Substitutions in a minibinder against an LprI-like domain

A tryptophan sits on the helical face of this target, with a tyrosine beside it and arginines toward both ends of the binding site. The target is a lysozyme inhibitor LprI-like N-terminal domain-containing protein from Hyphomicrobiales, possibly just one domain of it.

Target sequence: MDRCASRQYWAADAELNQVYKQVMAAMQPKDQDALRQAQRAWIRNRDQQCTASSKPAEGGSMQPLLIINCVTQWTISRTAELKKMMPPSGK

The binder has 63 residues and starts as: SEIKRELERALDELEEIGVALNYILNRRRAENGQDDPEVIRIERALAEIHARYERLLREAERQ

The predicted pose of the binder on its target:
């Protein structure tokens, strides 16, 4: 499908945002700022690293695909990390 | 069909808009944090674009 990569990214991004909000809501105020700053730094690092890893395809039509697939995988992995910060379900 | 071609053009346009908004969104997230009100407003606009994209995609697949 010509359109799969974008849709996969959109789904991964939406889930990350949902999980991030859930984790933030479950944290004490003293920990919320640390998570906020970590997430800002993580976004910068993700985007920088995925741009860097796309350099072999620079200037070609494959570069946007390499970037979006890289960003998607980073986003899925971060969501899993954040889920480990969640308290047990039921509260 | 002509309807399918029109739907495919609309899908391409929505994807281009979505790419542009996503770039802005992630810059603002890094600058201001994901809970910033301006970031949340951009997220809502992008969700509407994605929802419209999915509706048009389903229609195009029926053609």
């Amino acid at each position: 499908m010509d359109r799969c990569a974008s849709r996969q990214y959109w789904a991964a991004d939406a889930e990350l945002n949902q999980v991030y909000k859930q984790v933030m809501a479950a944290m004490q105020p003293k920990d919320q700022d640390a998570l906020r700053q970590a997430q800002r730094a993580w976004i910068r690092n993700r985007d920088q690293q995925c741009t860097a890893s796309s350099k072999p395809a620079e200037g070609g039509s494959m570069q946007p695909l390499l970037i979006i697939n890289c960003v998607t995988q980073w986003t899925i992995s971060r969501t899993a990390e954040l889920k480990k910060m969640m308290p047990p379900s039921g509260k | 069909s002509e309807i399918k071609r029109e739907l495919e053009r609309a899908l391409d346009e929505l994807e281009e808009i979505g790419v542009a908004l996503n770039y802005i969104l992630n810059r603002r997230r890094a600058e201001n944090g994901q809970d910033d009100p301006e970031v949340i407003r951009i997220e809502r606009a992008l969700a509407e674009i994605h929802a419209r994209y999915e509706r048009l995609l389903r229609e195009a697949e029926r053609q």

Every structure and effect described here is computed, and none has been confirmed by experiment.

The binder presents two helices and a connecting loop. Its first helix runs from the target's Arg3 past Tyr9 to Asp13 and Ile43, its loop lies near the target's Tyr20, and its second helix returns across the target's Trp10 and Arg7. Each mutant is built on the current lead, initially this starting design.

The first mutant changes Tyr53 to Phe in the binder's second helix, where the tyrosine rests against the target's Arg3, Arg7 and Trp10. The substitution is predicted to hurt binding badly. No reliable bound arrangement emerges, and the tyrosine stays. Only a hydroxyl has been removed, so the ring's polar tip may matter beside these arginines, although it shows no hydrogen bond to the target in the starting complex.

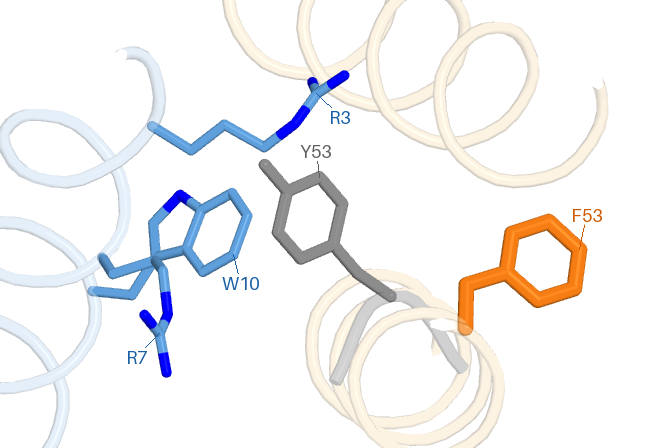
Tyr53 to Phe is overlaid on the earlier pose, with the old side chain gray, the new one orange and the target's Arg3, Arg7 and Trp10 blue. These views use one predicted model apiece and draw its polar contacts as dashes; some don't hold up in repeat predictions, and the text doesn't count them.

Next, Glu8 to Asn is combined with Tyr53 to Phe. Glu8, in the first helix, holds the target's Arg3 through a salt bridge and a backbone hydrogen bond. The pair may make the binder far less potent than the current lead, according to the prediction. It cannot be docked with confidence and is dropped. Asparagine gives up a favorable charge, but Phe53 alone does comparable damage, so the cost at position 8 is unknown.

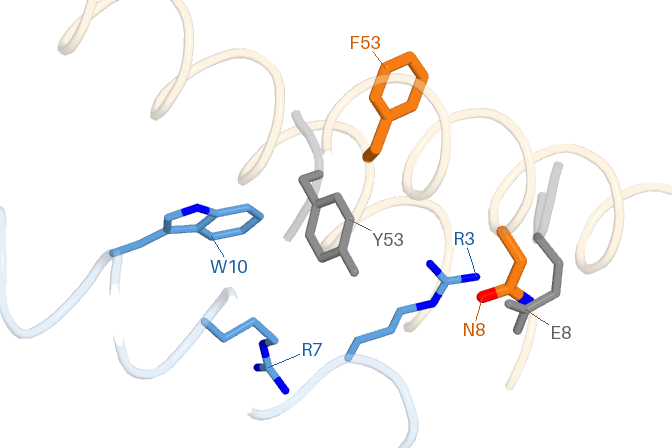
Glu8 to Asn and Tyr53 to Phe are laid onto the earlier pose beside the target's Arg3, Arg7 and Trp10.

Another mutant pairs Ala20 to Arg with Tyr53 to Phe. Ala20 lies in the first helix and has no consistent contact with the target. Against the current lead, this combination likely loses heavily on predicted binding. Its placement is again uncertain, and the added arginine evidently does not make up for the change at position 53.

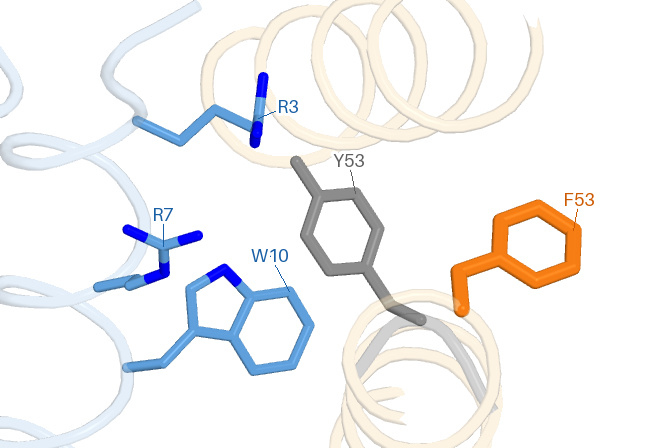
Tyr53 to Phe is shown with the target's Arg3, Arg7 and Trp10.

Tyr53 to Leu puts a branched aliphatic side chain in place of the ring that lies against the target's Arg3, Arg7 and Trp10. When modelled, it greatly weakens binding, leaving no trustworthy complex. Leucine and phenylalanine are both shorter than tyrosine and lack its hydroxyl, which suggests that hydrophobic bulk alone is insufficient here.

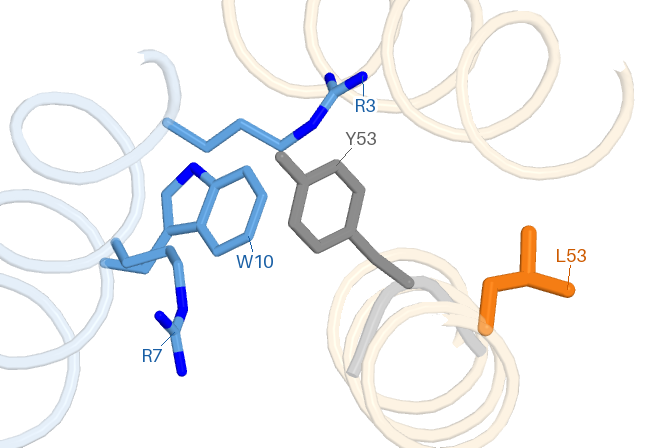
Tyr53 to Leu is superposed on the earlier pose near the target's Arg3, Arg7 and Trp10.

Glu15 to Lys and Asn22 to Asp come together in the first helix. Glu15 forms a salt bridge with the target's Arg3 and a hydrogen bond to its Ser6, while Asn22 leans on and hydrogen bonds to the target's Tyr9. These substitutions are expected to leave the binder less potent than the current lead. Lys15 only grazes Ser6, Asp22 touches Tyr9 without the hydrogen bond, and the binder's Glu8 loses its backbone hydrogen bond to Arg3. A positive charge beside an arginine is a plausible cause, though the two changes cannot be separated.

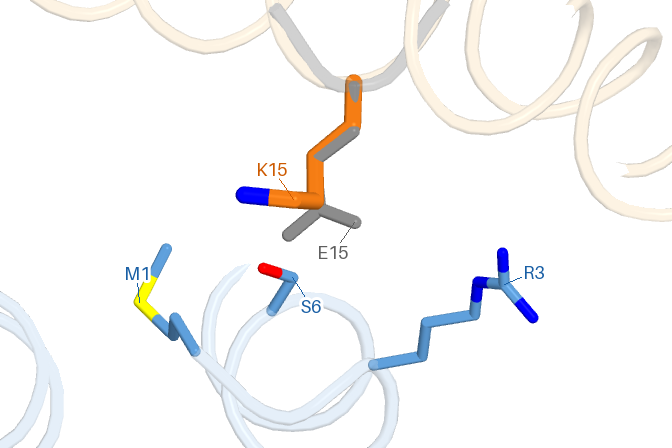
Glu15 to Lys is shown with the target's Met1, Arg3 and Ser6.

Arg29 to Glu alters a residue late in the first helix that pairs with the target's Asp13 and lies against its Ile43. In the prediction, it likely loses to the current lead by a wide margin. No dependable binding mode is found. Presumably a carboxylate facing Asp13 turns attraction into repulsion.

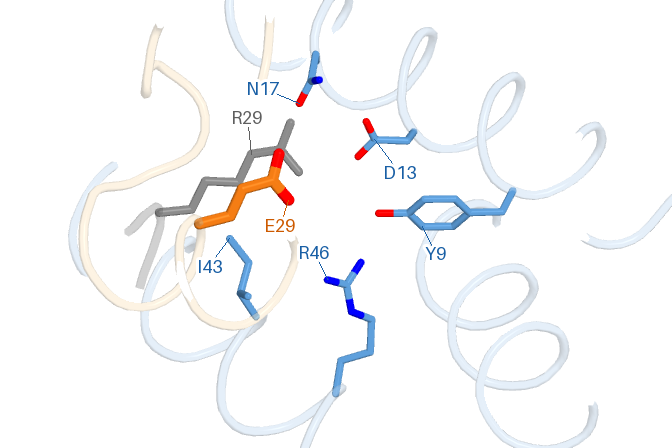
Arg29 to Glu appears among the target's Tyr9, Asp13, Asn17, Ile43 and Arg46.

The following mutant carries Leu11 to Ile and Glu54 to Asp. Leu11, in the first helix, touches the target's Arg3, and Glu54, in the second, forms a salt bridge with the target's Arg7. Evaluated together, they hurt predicted binding. Both new residues keep those contacts, and the binder's Ala30 now meets the target's Ile43, but the binder's Glu15 loses its salt bridge to Arg3. Small changes of shape may disturb the charge pairing around that arginine. The starting design remains the current lead.

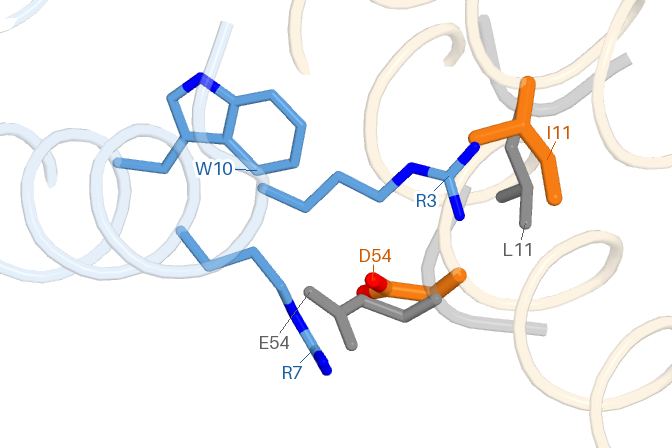
Leu11 to Ile and Glu54 to Asp are shown with the target's Arg3, Arg7 and Trp10.

Val19 to His changes a first-helix residue that makes no lasting contact with the target. As modelled, it may render the binder more potent than the current lead. His19 hydrogen bonds to the target's Ser6 and fits against both Ser6 and Trp10. The binder's Glu15 also settles against these residues, while its Asn22 gives up the hydrogen bond to the target's Tyr9. The imidazole probably reaches where valine cannot, offering a polar nitrogen to the serine and a flat ring to the tryptophan. This mutant becomes the current lead.

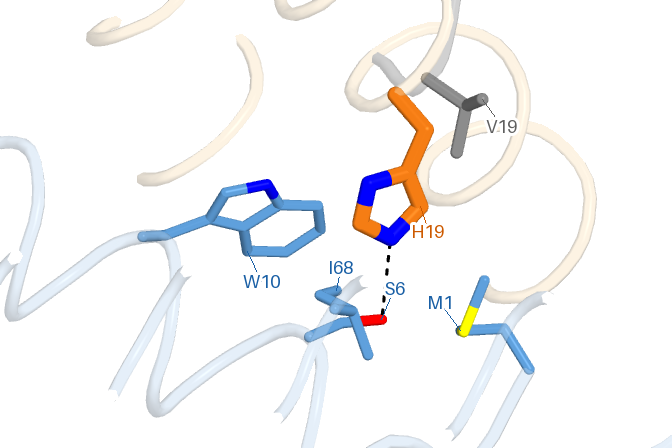
Val19 to His is shown with the target's Met1, Ser6, Trp10 and Ile68.

Next door, Gly18 to Ile adds a side chain where the binder only brushes the target's Trp10. Against the current lead, it likely loses on computed binding. Ile18 does contact Trp10, but the binder's His19 loses its hold on the target's Ser6, and Glu15 no longer nestles against that serine. The extra bulk seems to displace its neighbors, and glycine is kept.

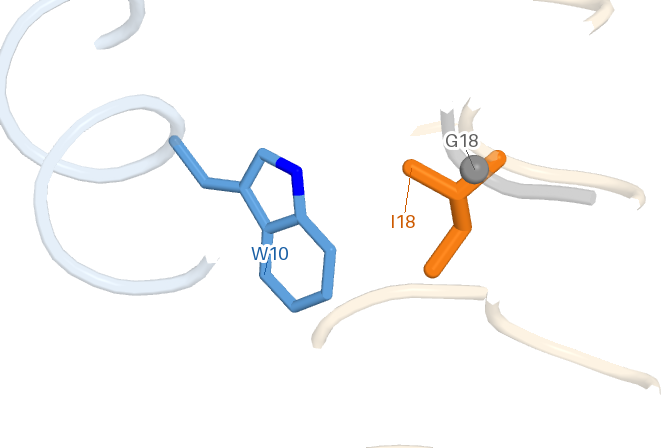
Gly18 to Ile is shown beside the target's Trp10.

Tyr53 to Phe is now made with His19 present, in a design where the tyrosine lies against the target's Arg7 and Trp10. Predicted binding suffers severely, and the binder has no well-defined position. The contacts added by His19 apparently cannot stand in for the tyrosine.

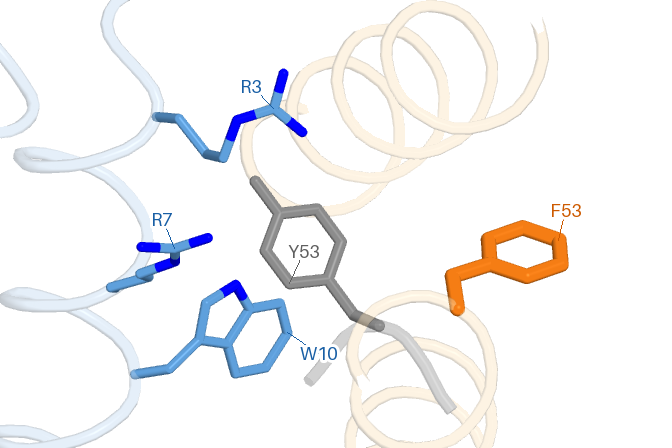
Tyr53 to Phe appears with the target's Arg3, Arg7 and Trp10.

Asn22 to Phe replaces a small first-helix amide that rests on the target's Tyr9. The calculation suggests a binder less potent than the current lead. Phe22 spreads over the target's Tyr9, Trp10 and Asp13, and the binder's Leu46 also reaches Trp10. However, the binder's Glu15 and His19 lose their packing against Trp10, and His19 that against Ser6. As at position 18, a large hydrophobic group may gain surface at the expense of better contacts nearby.

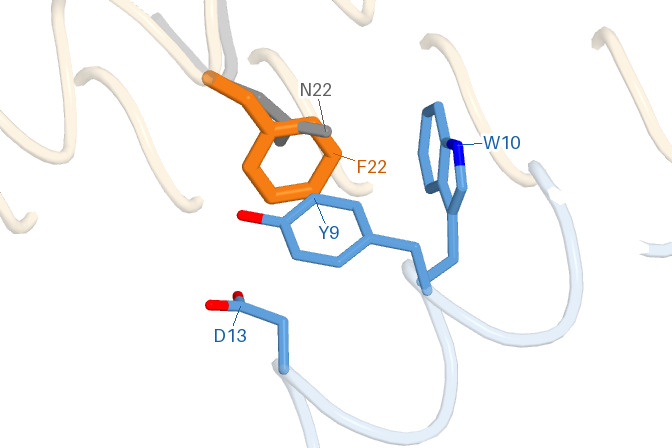
Asn22 to Phe is shown with the target's Tyr9, Trp10 and Asp13.

Gln34 to Phe in the loop comes with Glu43 to Asn in the second helix. Gln34 hydrogen bonds to the target's Asn17 and Gln39 and lies against its Tyr20, Gln39 and Ile43, while the binder's Glu43 pairs with the target's Lys21. Against the current lead, this mutant likely wins on predicted binding. Phe34 loses the hydrogen bonds but keeps the packing and extends it to the target's Leu16, and Asn43 trades the salt bridge for a hydrogen bond to Asn17. Elsewhere, the binder's Tyr53 gains a hydrogen bond to the target's Arg3, and its Asn26 exchanges a bond to the target's Arg46 for contact with Ile43. A phenyl ring plausibly suits this largely hydrophobic patch while Asn43 takes over a polar partner, but neither can be credited alone. Both are carried forward with His19.

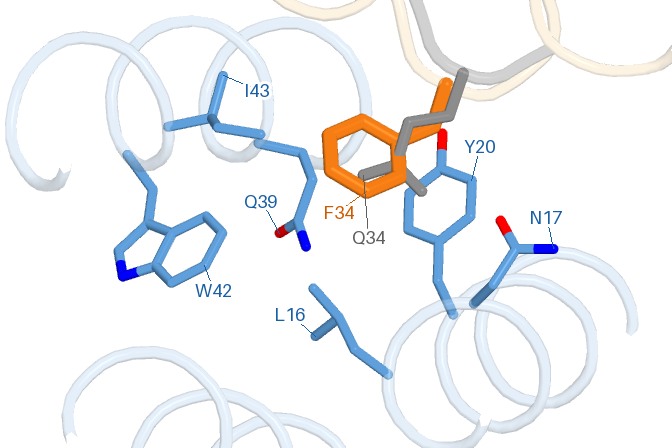
Gln34 to Phe is shown among the target's Leu16, Asn17, Tyr20, Gln39, Trp42 and Ile43.

His19 to Ile and Phe34 to Trp follow, changing the helix residue that engages the target's Ser6 and Trp10 and the loop residue that covers its Leu16, Tyr20, Gln39 and Ile43. Together they hurt modelled binding and are not kept. Ile19 makes no stable contact, and Trp34 reaches the target's Trp42 but leaves Leu16 and Ile43. New hydrogen bonds from the binder's Asn22 and His50 do not compensate. The loss of the imidazole, an oversized indole, or both could be responsible.

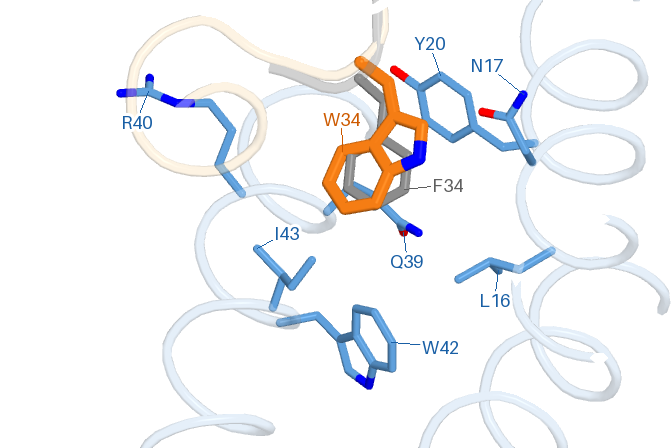
Phe34 to Trp is shown with target residues including Leu16, Tyr20, Gln39, Trp42 and Ile43.

Arg29 to Trp puts a neutral ring system where the arginine meets the target's Asp13 and Ile43. It is predicted to make the binder much less potent than the current lead, and no convincing complex forms. Since glutamate also fares badly here, the likely requirement is a long, positively charged side chain that can reach Asp13.

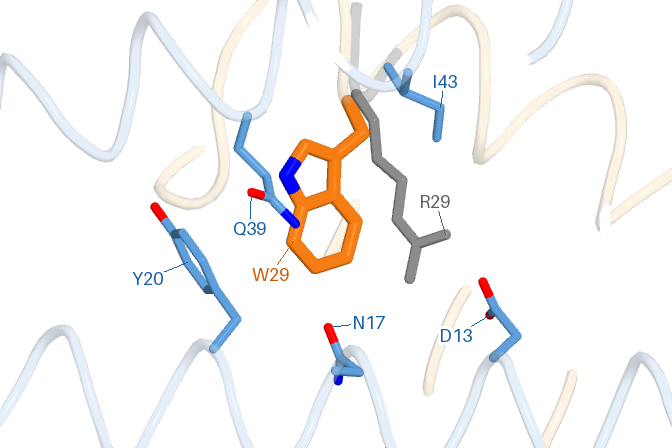
Arg29 to Trp is laid onto the earlier pose near the target's Asp13, Asn17, Tyr20, Gln39 and Ile43.

Glu8 to Asp is paired with Leu57 to Tyr. Glu8 forms a salt bridge with the target's Arg3, and Leu57, in the second helix, touches the target's Arg7. The mutant likely ties with the current lead on predicted binding. Asp8 keeps the salt bridge and adds a backbone hydrogen bond to Arg3, while Tyr57 contacts both arginines and hydrogen bonds to Arg7. The binder's Tyr53 loses its hydrogen bond to Arg3, so gains and losses may cancel. Neither substitution is adopted.

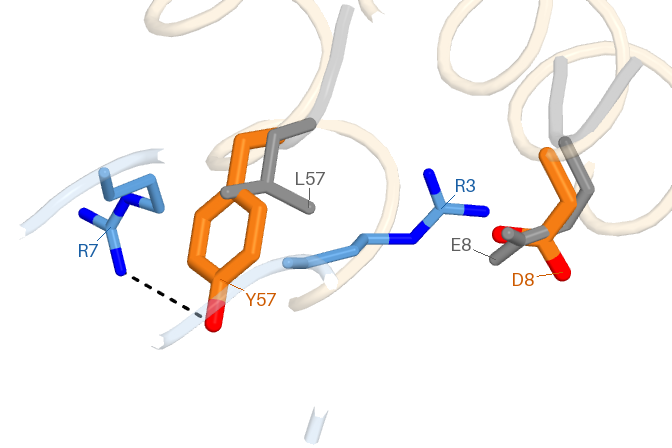
Glu8 to Asp and Leu57 to Tyr are shown with the target's Arg3 and Arg7.

Glu54 to Asp, now alone, shortens the acid that pairs with the target's Arg7. It neither appreciably helps nor hurts computed binding, and the current lead stands. The salt bridge survives, and the binder's Ala30 picks up packing against the target's Arg44. Charge seems to matter more than length here. That casts suspicion on Ile11 in the earlier pair, although the background has since changed.

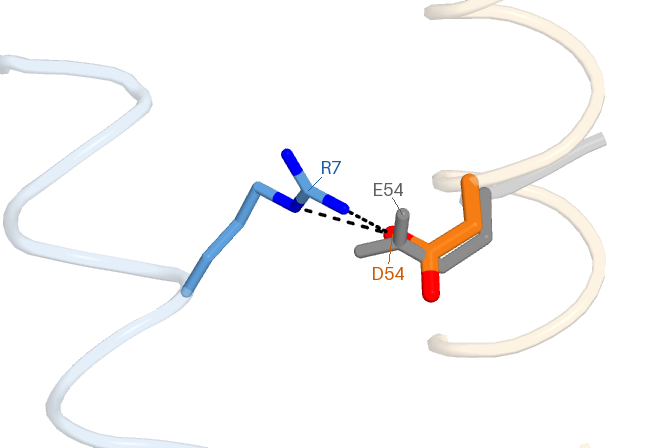
Glu54 to Asp is shown beside the target's Arg7.

Gly33 to Leu is combined with Tyr53 to Phe. The loop glycine just skims the target's Arg40, while Tyr53 hydrogen bonds to the target's Arg3 and rests on its Arg7 and Trp10. The pair is expected to render the binder far less potent than the current lead. With no reliable placement, and Phe53 damaging by itself, Leu33 cannot be judged. The contacts do not fully explain the need for tyrosine, since its hydrogen bond is absent at the start and is lost in a mutant that ties.

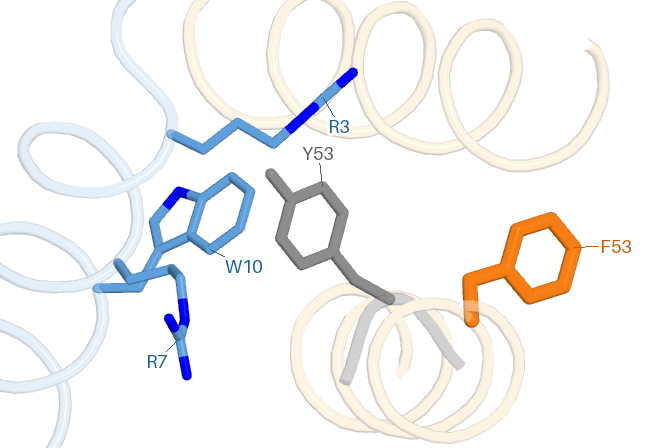
Tyr53 to Phe is overlaid on the earlier pose with the target's Arg3, Arg7 and Trp10.

The best design overall carries Val19 to His, Gln34 to Phe and Glu43 to Asn. It is predicted to bind far better than the starting design, with a confidently modelled interface.

Its sequence is: SEIKRELERALDELEEIGHALNYILNRRRAENGFDDPEVIRINRALAEIHARYERLLREAERQ

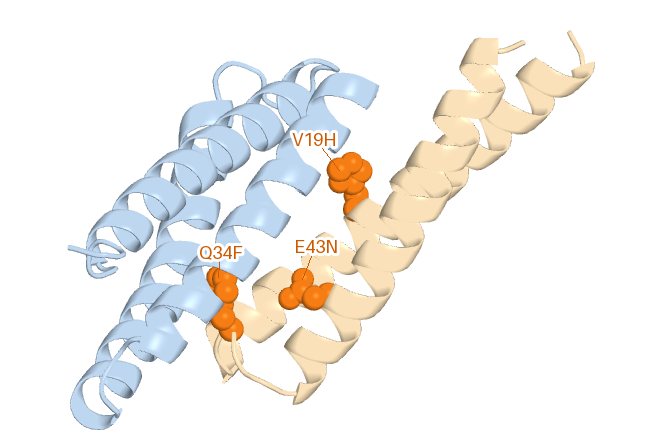
The final complex shows the target in pale blue and the binder in pale orange, with side chains that differ from the start as orange spheres.

For this target, the predictions favor a binder with tyrosine at position 53, against the target's Arg7 and Trp10, and arginine at 29, opposite the target's Asp13. Every replacement tried at either position brings a large predicted loss. The favored design surrounds the target's Arg3 with acids at 8, 12 and 15 and leucine at 11, and meets its Arg7 with glutamate or aspartate at 54. Histidine at 19 spans the target's Ser6 and Trp10. Phenylalanine at 34, favored together with asparagine at 43, covers the patch formed by the target's Leu16, Tyr20 and Ile43.

The predictions argue against bulky hydrophobic residues at binder positions 18 and 22, which touch the target's Trp10 but disturb the contacts of His19. Less certainly, because each was tried only in a pair, they also disfavor lysine at 15, aspartate at 22, isoleucine at 11 or 19, and tryptophan at 34.